# Mutational analysis of a minibinder against a DUF4166 domain-containing protein

The target is a DUF4166 domain-containing protein from Xanthomonadales.

Target sequence: MSACPADTSHPAVAATAAAPGLYRQVLGPRYDLLSARLRALHGRQGLRAYRGEVVAERGRSWLSRLCAWAARLPPAYAGAIEVEIAGDAASERWTRRFAGHAMPSRLWAQDGLLCERLGRVHFGFALDVEDGALAWRVERVRALGLALPARWFSGVRATESEQDGRYRFDVRAALPLAGLLVHYRGWLDVD

Starting minibinder sequence: GPDLERALRRFLRLFKRAMRELIRRIEERRRRARNRNPNDPDAFAEYTELRKAAIALAFIFFAIAFLRFLDDHPDRRRRRRRHHRHRRRRR

Co-folded model of the target and the binder:
């Protein structure tokens, strides 16, 4: 069982200012293939906040709505978003705020994966770089202490890119048969 | 209390609605798999795998939803409030 643990107390073996950030730890040399704004965003440490716009859609079935509510996913919305990031080379805490809804999560690097805890679900994401863009796909999942097949979560994907001088994100979560839970996309001013 | 009972009944009604929808979708997918190619074992195996995933995930997410329901309702804290009733004994 190699699901990402919920342990955020990793020793700061290299807690010096030279320690690489999470995305460089996971991507290694591929980090340098990211577009400039993605490298800048993911190379920073400390407390940062960014603003932009988001359009969020929700699945319409009762099943998808219950699953999305259980996972604290955002409601349908179009408008302003704020993202606060706090952390260092050991872990990051992202808090996305829009529609009066905050979506905190915690991220860390482990076993070559970018791990993320979203409430009671823990993901291990494989990261890929294509044409300067960053793509996330689920490699490991743990929920309620149970390791789950990653193939059940193939509908959970995210991309980050730089388009027209802006950092853009596109996050989609869908489950087998339940269908779409949420799809939100937008941009942030990361300068 | 009665506010918790009303909230729980509402939650259970939404749960029942979601479960009925899951059953309908499973049946629709079973029919499609059989109609697509009745002699293709891969088509029915795909349906079987989808059904397993959907049912397991439904129960897992319903458990997560229930835990969130408990977190959102104050009655889970009544035991701690009862321990504070020592002030009432002095009065």
């Amino acid at each position: 069982m190699s699901a990402c643990p919920a342990d955020t107390s990793h020793p700061a073996v290299a807690a010096t200012a030279a320690a690489p950030g999470l995305y460089r730890q996971v991507l290694g040399p591929r980090y340098d293939l990211l577009s400039a704004r993605l490298r800048a965003l993911h190379g920073r440490q400390g407390l940062r906040a960014y603003r932009g716009e988001v359009v969020a859609e929700r699945g319409r079935s009762w099943l998808s709505r219950l699953c999305a509510w259980a996972a604290r996913l955002p409601p349908a919305y179009a408008g302003a978003i704020e993202v606060e990031i706090a952390g260092d080379a050991a872990s990051e805490r992202w808090t996305r705020r829009f529609a009066g809804h905050a979506m905190p999560s915690r991220l860390w690097a482990q076993d070559g994966l970018l791990c993320e805890r979203l409430g009671r679900v823990h993901f291990g994401f494989a990261l890929d770089v294509e044409d300067g863009a960053l793509a996330w796909r689920v490699e490991r999942v743990r929920a309620l202490g149970l390791a789950l097949p990653a193939r059940w979560f193939s509908g959970v994907r995210a991309t980050e890119s730089e388009q027209d001088g802006r950092y853009r994100f596109d996050v989609r979560a869908a489950l087998p048969l339940a269908g779409l839970l949420v799809h939100y996309r937008g941009w942030l001013d990361v300068d | 209390g009665p506010d918790l009972e009303r909230a729980l009944r509402r939650f259970l009604r939404l749960f029942k609605r979601a479960m009925r929808e899951l059953i309908r979708r499973i049946e629709e997918r079973r029919r499609r798999a059989r109609n697509r190619n009745p002699n293709d074992p891969d088509a029915f195996a795909e349906y079987t795998e989808l059904r397993k995933a959907a049912i397991a995930l439904a129960f897992i997410f319903f458990a997560i939803a229930f835990l969130r329901f408990l977190d959102d309702h104050p009655d889970r804290r009544r035991r701690r409030r009862r321990h504070h009733r020592h002030r009432r004994r002095r009065r």

All structures and binding effects described here are inferred by computation, and none has been measured.

## 1. L67E

The mutation L67E, in the binder's second helix, leaves predicted affinity essentially unchanged. The original leucine rests against R120, a loop residue of the target. Glutamate keeps that contact and adds a salt bridge, but binder D71 loses its own salt bridge to the same arginine. One ion pair appears to replace another, which would explain the lack of net gain. The starting design remains the parent, the leading design on which each new variant is built and against which it is judged.

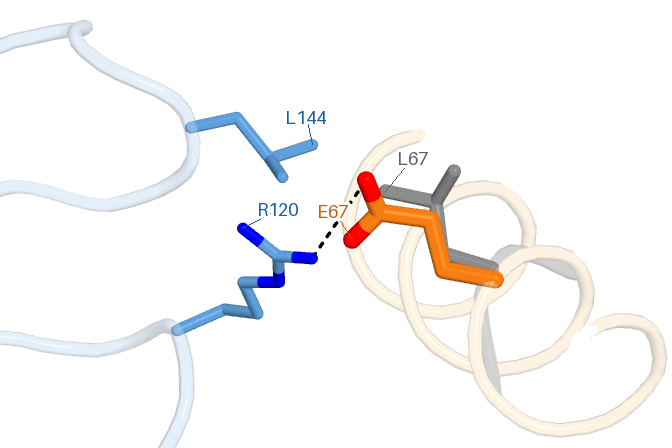
Binder mutation L67E beside target R120 and L144, with the old side chain in gray, the new one in orange and target residues in blue. Here and below, any dashes link polar atoms that lie close in one sampled model; the text counts only contacts that most of the models share.

## 2. A18F

With A18F in the first helix, the binder is predicted to bind worse. The alanine touches target L63, whereas phenylalanine reaches W62, L63 and L66 on the same target helix. However, binder E21 loses its contact with target S61 and its hydrogen bonds to the backbone of W62 and L63. New contacts elsewhere, including a salt bridge from binder D72 to target R72, do not compensate. The ring may be too bulky for this spot, disturbing its neighbours even as it touches more of the target. The mutation is not kept.

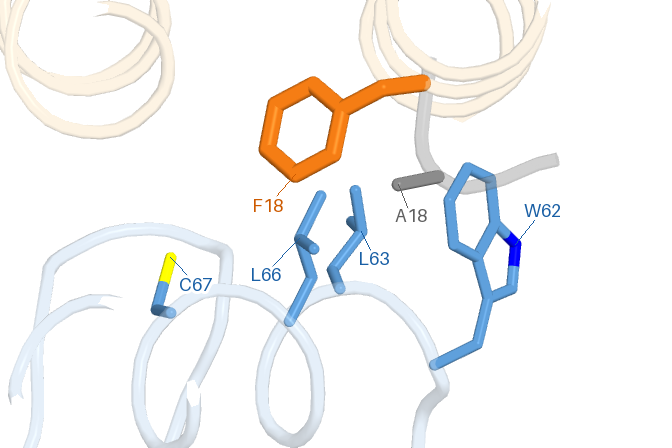
Binder mutation A18F with target W62, L63, L66 and C67.

## 3. E21I

Predicted affinity is about the same after E21I. In the parent, this first-helix glutamate lies against target S61 and W62 and hydrogen-bonds to the backbone of W62 and L63. The isoleucine side chain cannot form such bonds and makes no lasting contact with the target. Binder L14, R17 and A18 also leave W62 and L63, while binder K16 and R20 meet target L146 and K16 bonds to the backbone of target L144. The binder seems to adopt a different pose of similar quality, so the result says little about the value of the original bonds. The parent is retained.

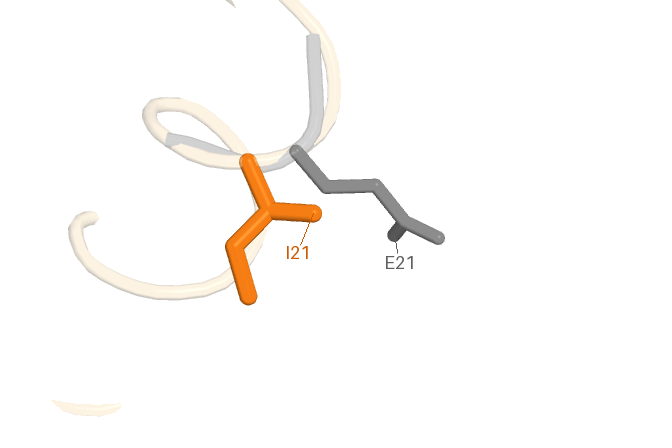
Binder mutation E21I, with the old binder laid onto the new pose and no target residue near enough to draw.

## 4. F11I

F11I is expected neither to help nor to hurt. The phenylalanine, early in the first helix, only grazes target W69, and isoleucine has no persistent partner on the target. As with E21I, binder L14, R17 and A18 lose their hold on target W62 and L63, while binder K16 and R20 move to the region of target L144 and L146. That different mutations produce the same shift suggests the first helix is only loosely anchored. F11I is not carried forward.

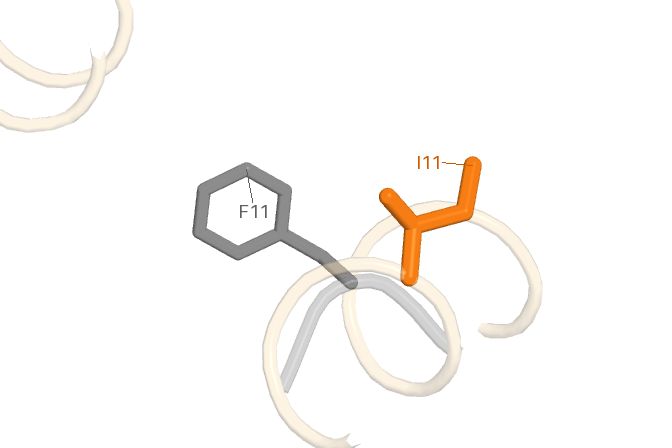
Binder mutation F11I, with the old binder superposed on the new pose and no target residue within drawing range.

## 5. R17Q and A56H

Together, R17Q and A56H make no appreciable difference to the modelled interface. Glutamine in the first helix touches target W62 as arginine does, and histidine in the second takes over the alanine's contact with target W152. Binder A18 gains target L66 and binder E21 gains L63, but E21 loses its backbone hydrogen bonds and binder E49 no longer bonds to target W152. Both sites seem to tolerate polar replacements, although opposing effects could be hidden within the pair. Neither mutation is kept.

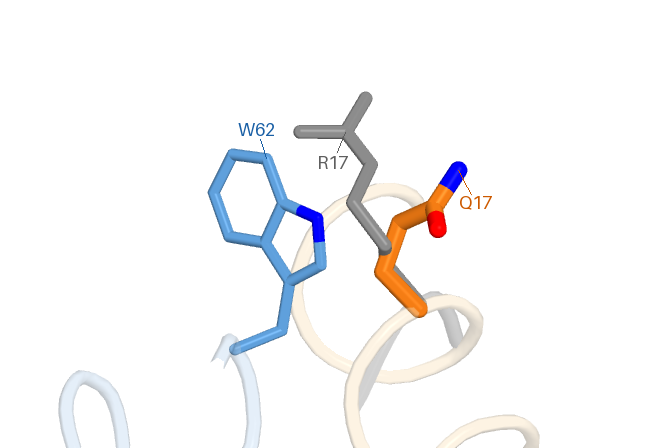
Binder mutation R17Q next to target W62.

## 6. R17E

Reversing the charge at the same first-helix position, with R17E alone, also leaves predicted affinity level. Glutamate lies against target W62, binder F15 gains contact with target L66, and the hydrogen bond from binder E49 to target W152 disappears. Since arginine, glutamine and glutamate all maintain the contact with W62, it probably depends on their shared aliphatic stem more than on charge. The parent keeps R17.

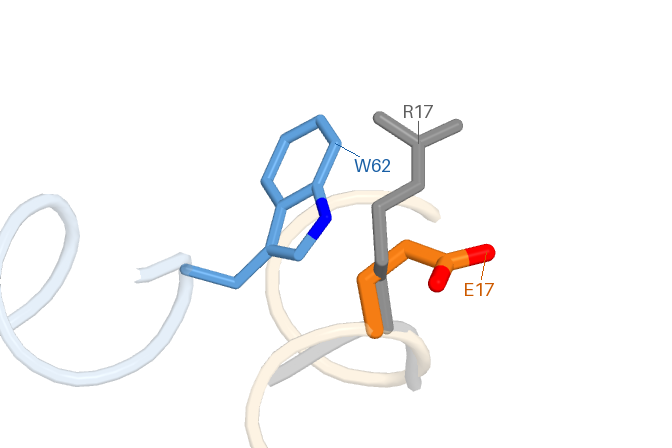
Binder mutation R17E next to target W62.

## 7. R25I

The R25I variant is predicted to bind about as well as the parent. This first-helix arginine both leans on target L177, in a loop, and hydrogen-bonds to its backbone. Isoleucine preserves only the nonpolar contact. Binder I26 also loses L177, and binder E49 loses its bond to target W152. The arginine's hydrogen bond thus seems dispensable, perhaps because it competes with water or because isoleucine's hydrophobic surface makes up for it. The mutation is set aside.

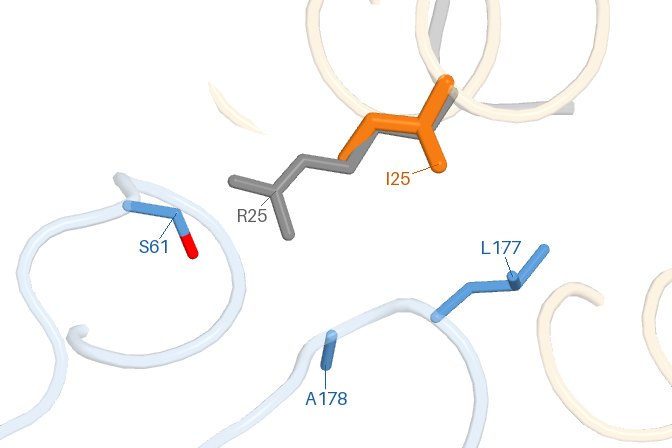
Binder mutation R25I with target S61, L177 and A178.

## 8. L57F and D71E

Predicted affinity decreases sharply when L57F and D71E are combined in the second helix. The parent's leucine fits against target W152, F153 and P176, whereas phenylalanine gives up all of these and touches L175 instead. Binder L50 also loses target P176, and binder E49 its bond to W152. At position 71, glutamate keeps the salt bridge to target R120 and adds another to target R72. A rigid ring fitting poorly in the leucine's hydrophobic site is the likelier cause, but the two effects cannot be separated here. Both mutations are discarded.

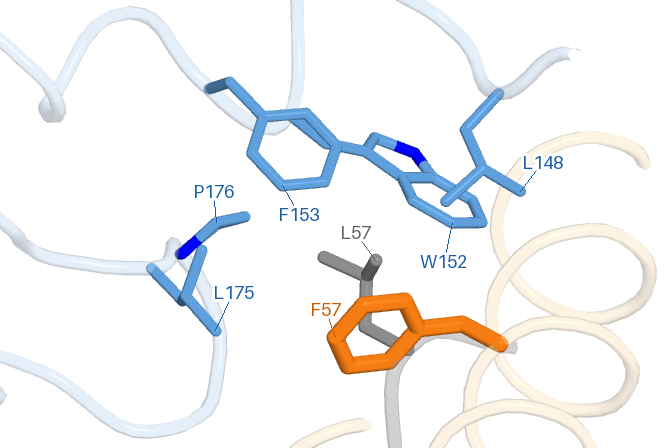
Binder mutation L57F among target L148, W152, F153, L175 and P176.

## 9. A54V

Although chemically modest, A54V makes the modelled interface deteriorate markedly. The second-helix alanine sits against target L177, and valine touches both L177 and P176. Meanwhile, binder I26 loses L177, binder A18 loses target L63, and binder E49 no longer bonds to target W152. A new salt bridge between binder D72 and target R72 does not rescue the variant. The space beside this loop probably suits only a small side chain, and a branched one may pry nearby surfaces apart. Alanine stays.

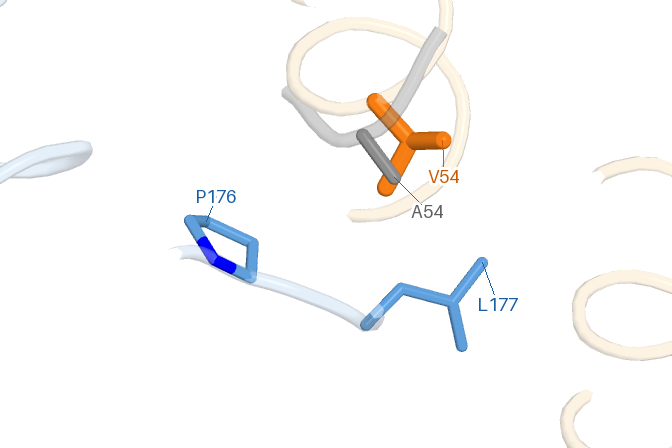
Binder mutation A54V against target P176 and L177.

## 10. F61Y and R68W

The second-helix pair F61Y and R68W is expected to hurt severely. In the parent, binder F61 contacts target C67 and L175. Binder R68 lies along target W69 and hydrogen-bonds to its backbone, despite sitting near the like charge of target R72. The variant has no reliably predicted pose, so its contacts cannot be interpreted. Tyrosine may push a hydroxyl into a nonpolar site, and tryptophan may be too bulky or unable to reproduce the backbone bond. Either or both could be responsible, and neither is kept.

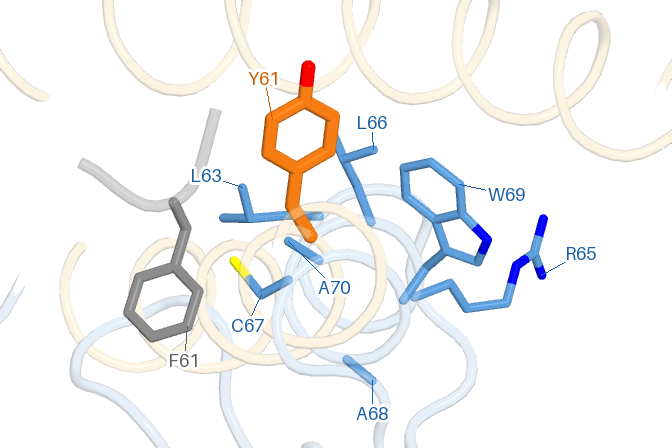
Binder mutation F61Y, with the variant laid onto the earlier design's pose, near target L63, R65, L66, C67, A68, W69 and A70.

## 11. I64R

I64R brings a large decrease in predicted affinity. The second-helix isoleucine nestles between target A70 and L144, and with arginine the binder can no longer be placed with confidence. A plausible reason is that a charge is costly to bury among these nonpolar residues, particularly with the positive target R72 and R120 nearby. The parent is unchanged.

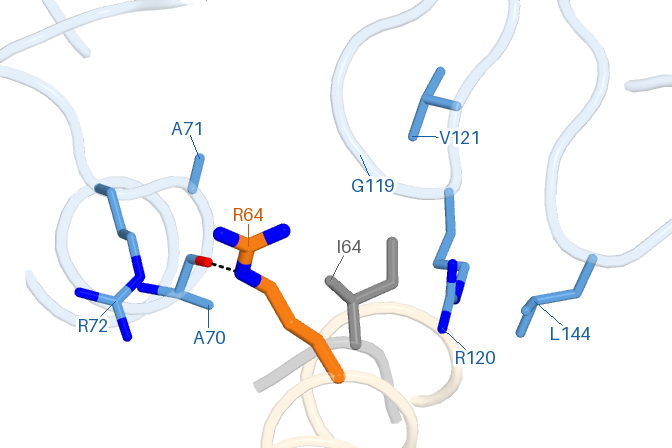
Binder mutation I64R with target A70, A71, R72, G119, R120, V121 and L144.

## 12. A63S and F69L

The modelled interface holds steady with A63S and F69L, both in the second helix. Binder position 63 only brushes target L144, and binder position 69 only brushes target W69, before and after mutation. Binder L57 picks up target L175 and binder D72 pairs with target R72, without evident benefit. The mutated positions appear peripheral to the interface, and the pair is not carried forward.

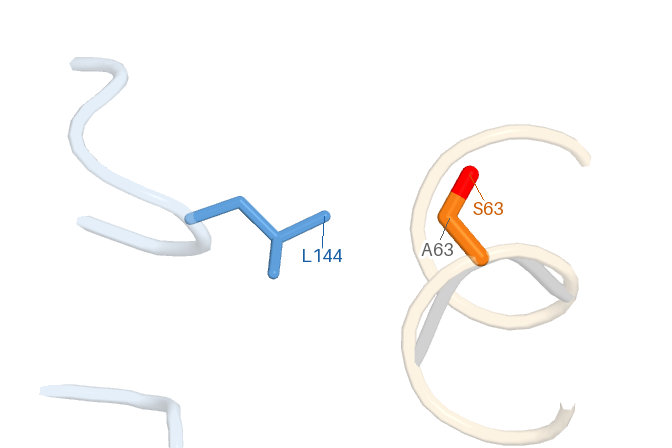
Binder mutation A63S near target L144.

## 13. L14F

Predicted affinity increases with L14F in the first helix. Leucine reaches only target W62, whereas phenylalanine spreads across W62, R65, L66 and W69, along one face of the target helix. Binder F11 now settles against W69, and binder A18 exchanges target L63 for L66. Binder E21 touches L63 but loses its backbone hydrogen bonds.

A18F loses those same bonds with the opposite outcome, so their loss alone does not decide the result. Position 14 seems to have room for a ring, whose broad surface suits the flanking target tryptophans. This variant becomes the parent.

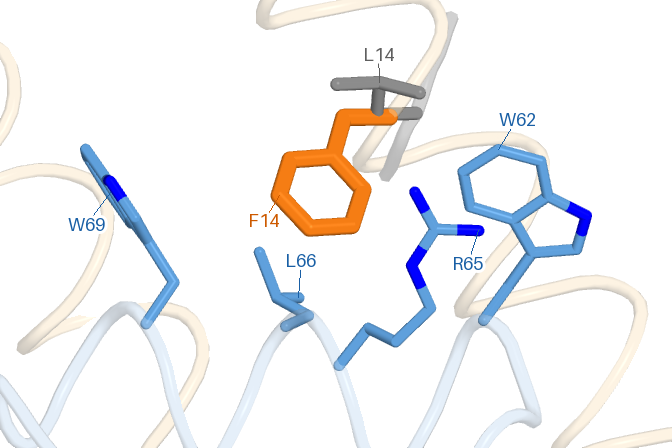
Binder mutation L14F with target W62, R65, L66 and W69.

## 14. F15L

Added to the new parent, F15L is predicted to make the binder bind much worse. The first-helix phenylalanine has only marginal contact with target L66, and leucine holds no consistent contact at all. Beyond this site, binder F11 loses target W69 and binder F14 loses target W62 and R65. Binder R20 instead meets target L146, and binder I23 meets target P149 and W152, indicating a shifted pose. The faint direct contact cannot explain so large an effect, but F15 may support the helix arrangement that presents F11 and F14. The parent keeps F15.

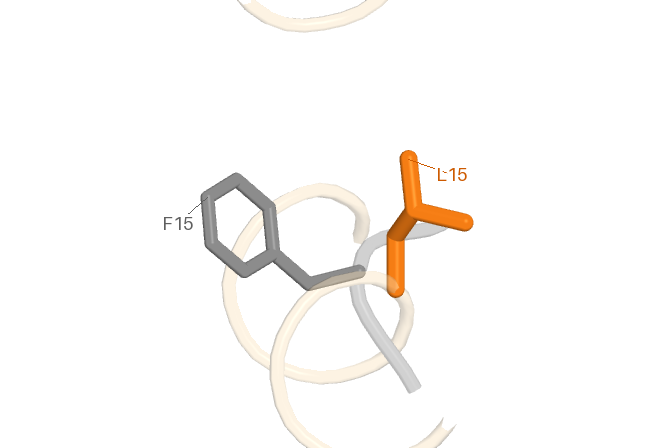
Binder mutation F15L, with the old binder laid onto the new pose and no target residue close enough to show.

## 15. E21D and I64M

The modelled interface improves when E21D and I64M are added to the L14F parent. In that parent's first helix, E21 merely touches target S61 and L63. The shorter aspartate keeps the L63 contact, hydrogen-bonds to S61 and restores the bonds to the backbone of target W62 and L63. Its carboxylate appears well placed to accept bonds from the amides at the start of this target helix.

In the second helix, methionine retains the isoleucine's contacts with target A70 and L144 and extends to A71 and V121. Like arginine it is long and flexible, but it is uncharged, which presumably suits this nonpolar site. Binder D71 also gains a salt bridge to target R72, while binder R25 loses a bond to the backbone of target A178. Neither mutation is tested alone, so the gain belongs to the pair, and both are carried forward.

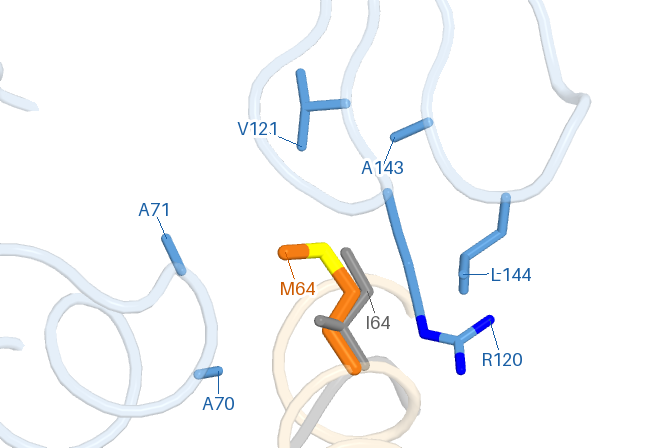
Binder mutation I64M with target A70, A71, R120, V121, A143 and L144.

## The final design

The best design overall carries L14F, E21D and I64M. It is predicted to bind far better than the starting design, and its interface is modelled with confidence.

Final minibinder sequence: GPDLERALRRFLRFFKRAMRDLIRRIEERRRRARNRNPNDPDAFAEYTELRKAAIALAFIFFAMAFLRFLDDHPDRRRRRRRHHRHRRRRR

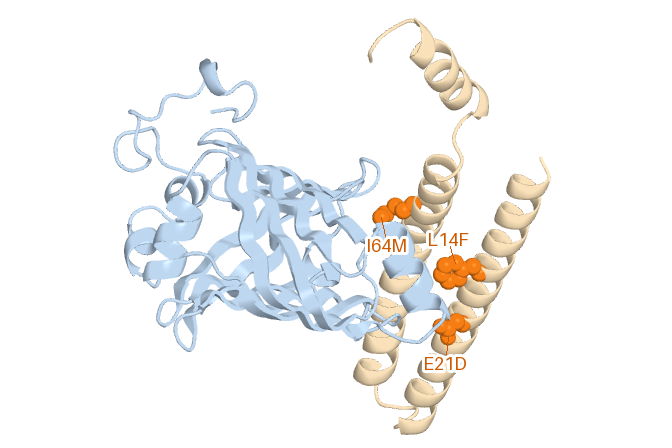
The whole final complex, with the target in pale blue, the binder in pale orange and side chains that differ from the start as orange spheres.

## What the predictions favor for this target

Along the target helix bearing W62, L66 and W69, the predictions favor an aromatic ring at binder position 14, with F15 retained beside it and a small residue at 18. Aspartate at 21, bonding to the start of that helix, is favored jointly with methionine at 64, which reaches the nonpolar site around target A70, V121 and L144.

At target W152, F153 and the loop from L175 to L177, they favor keeping the close fit of binder A54, L57 and F61. Binder R68 is also best left in place, although the evidence for 57, 61 and 68 comes only from paired mutations. Binder D71 and D72 complement the target's R72 and R120, but extra salt bridges there do not by themselves signal higher predicted affinity. Binder positions 17, 25, 56, 63, 67 and 69 tolerate the replacements tried.

The changes to avoid are added bulk at 18 or 54, a positive charge at 64, leucine at 15, and the pairs L57F with D71E and F61Y with R68W. In these models, a larger side chain helps where it finds open, compatible surface, and extra contacts count for little when they come at the expense of the surrounding fit.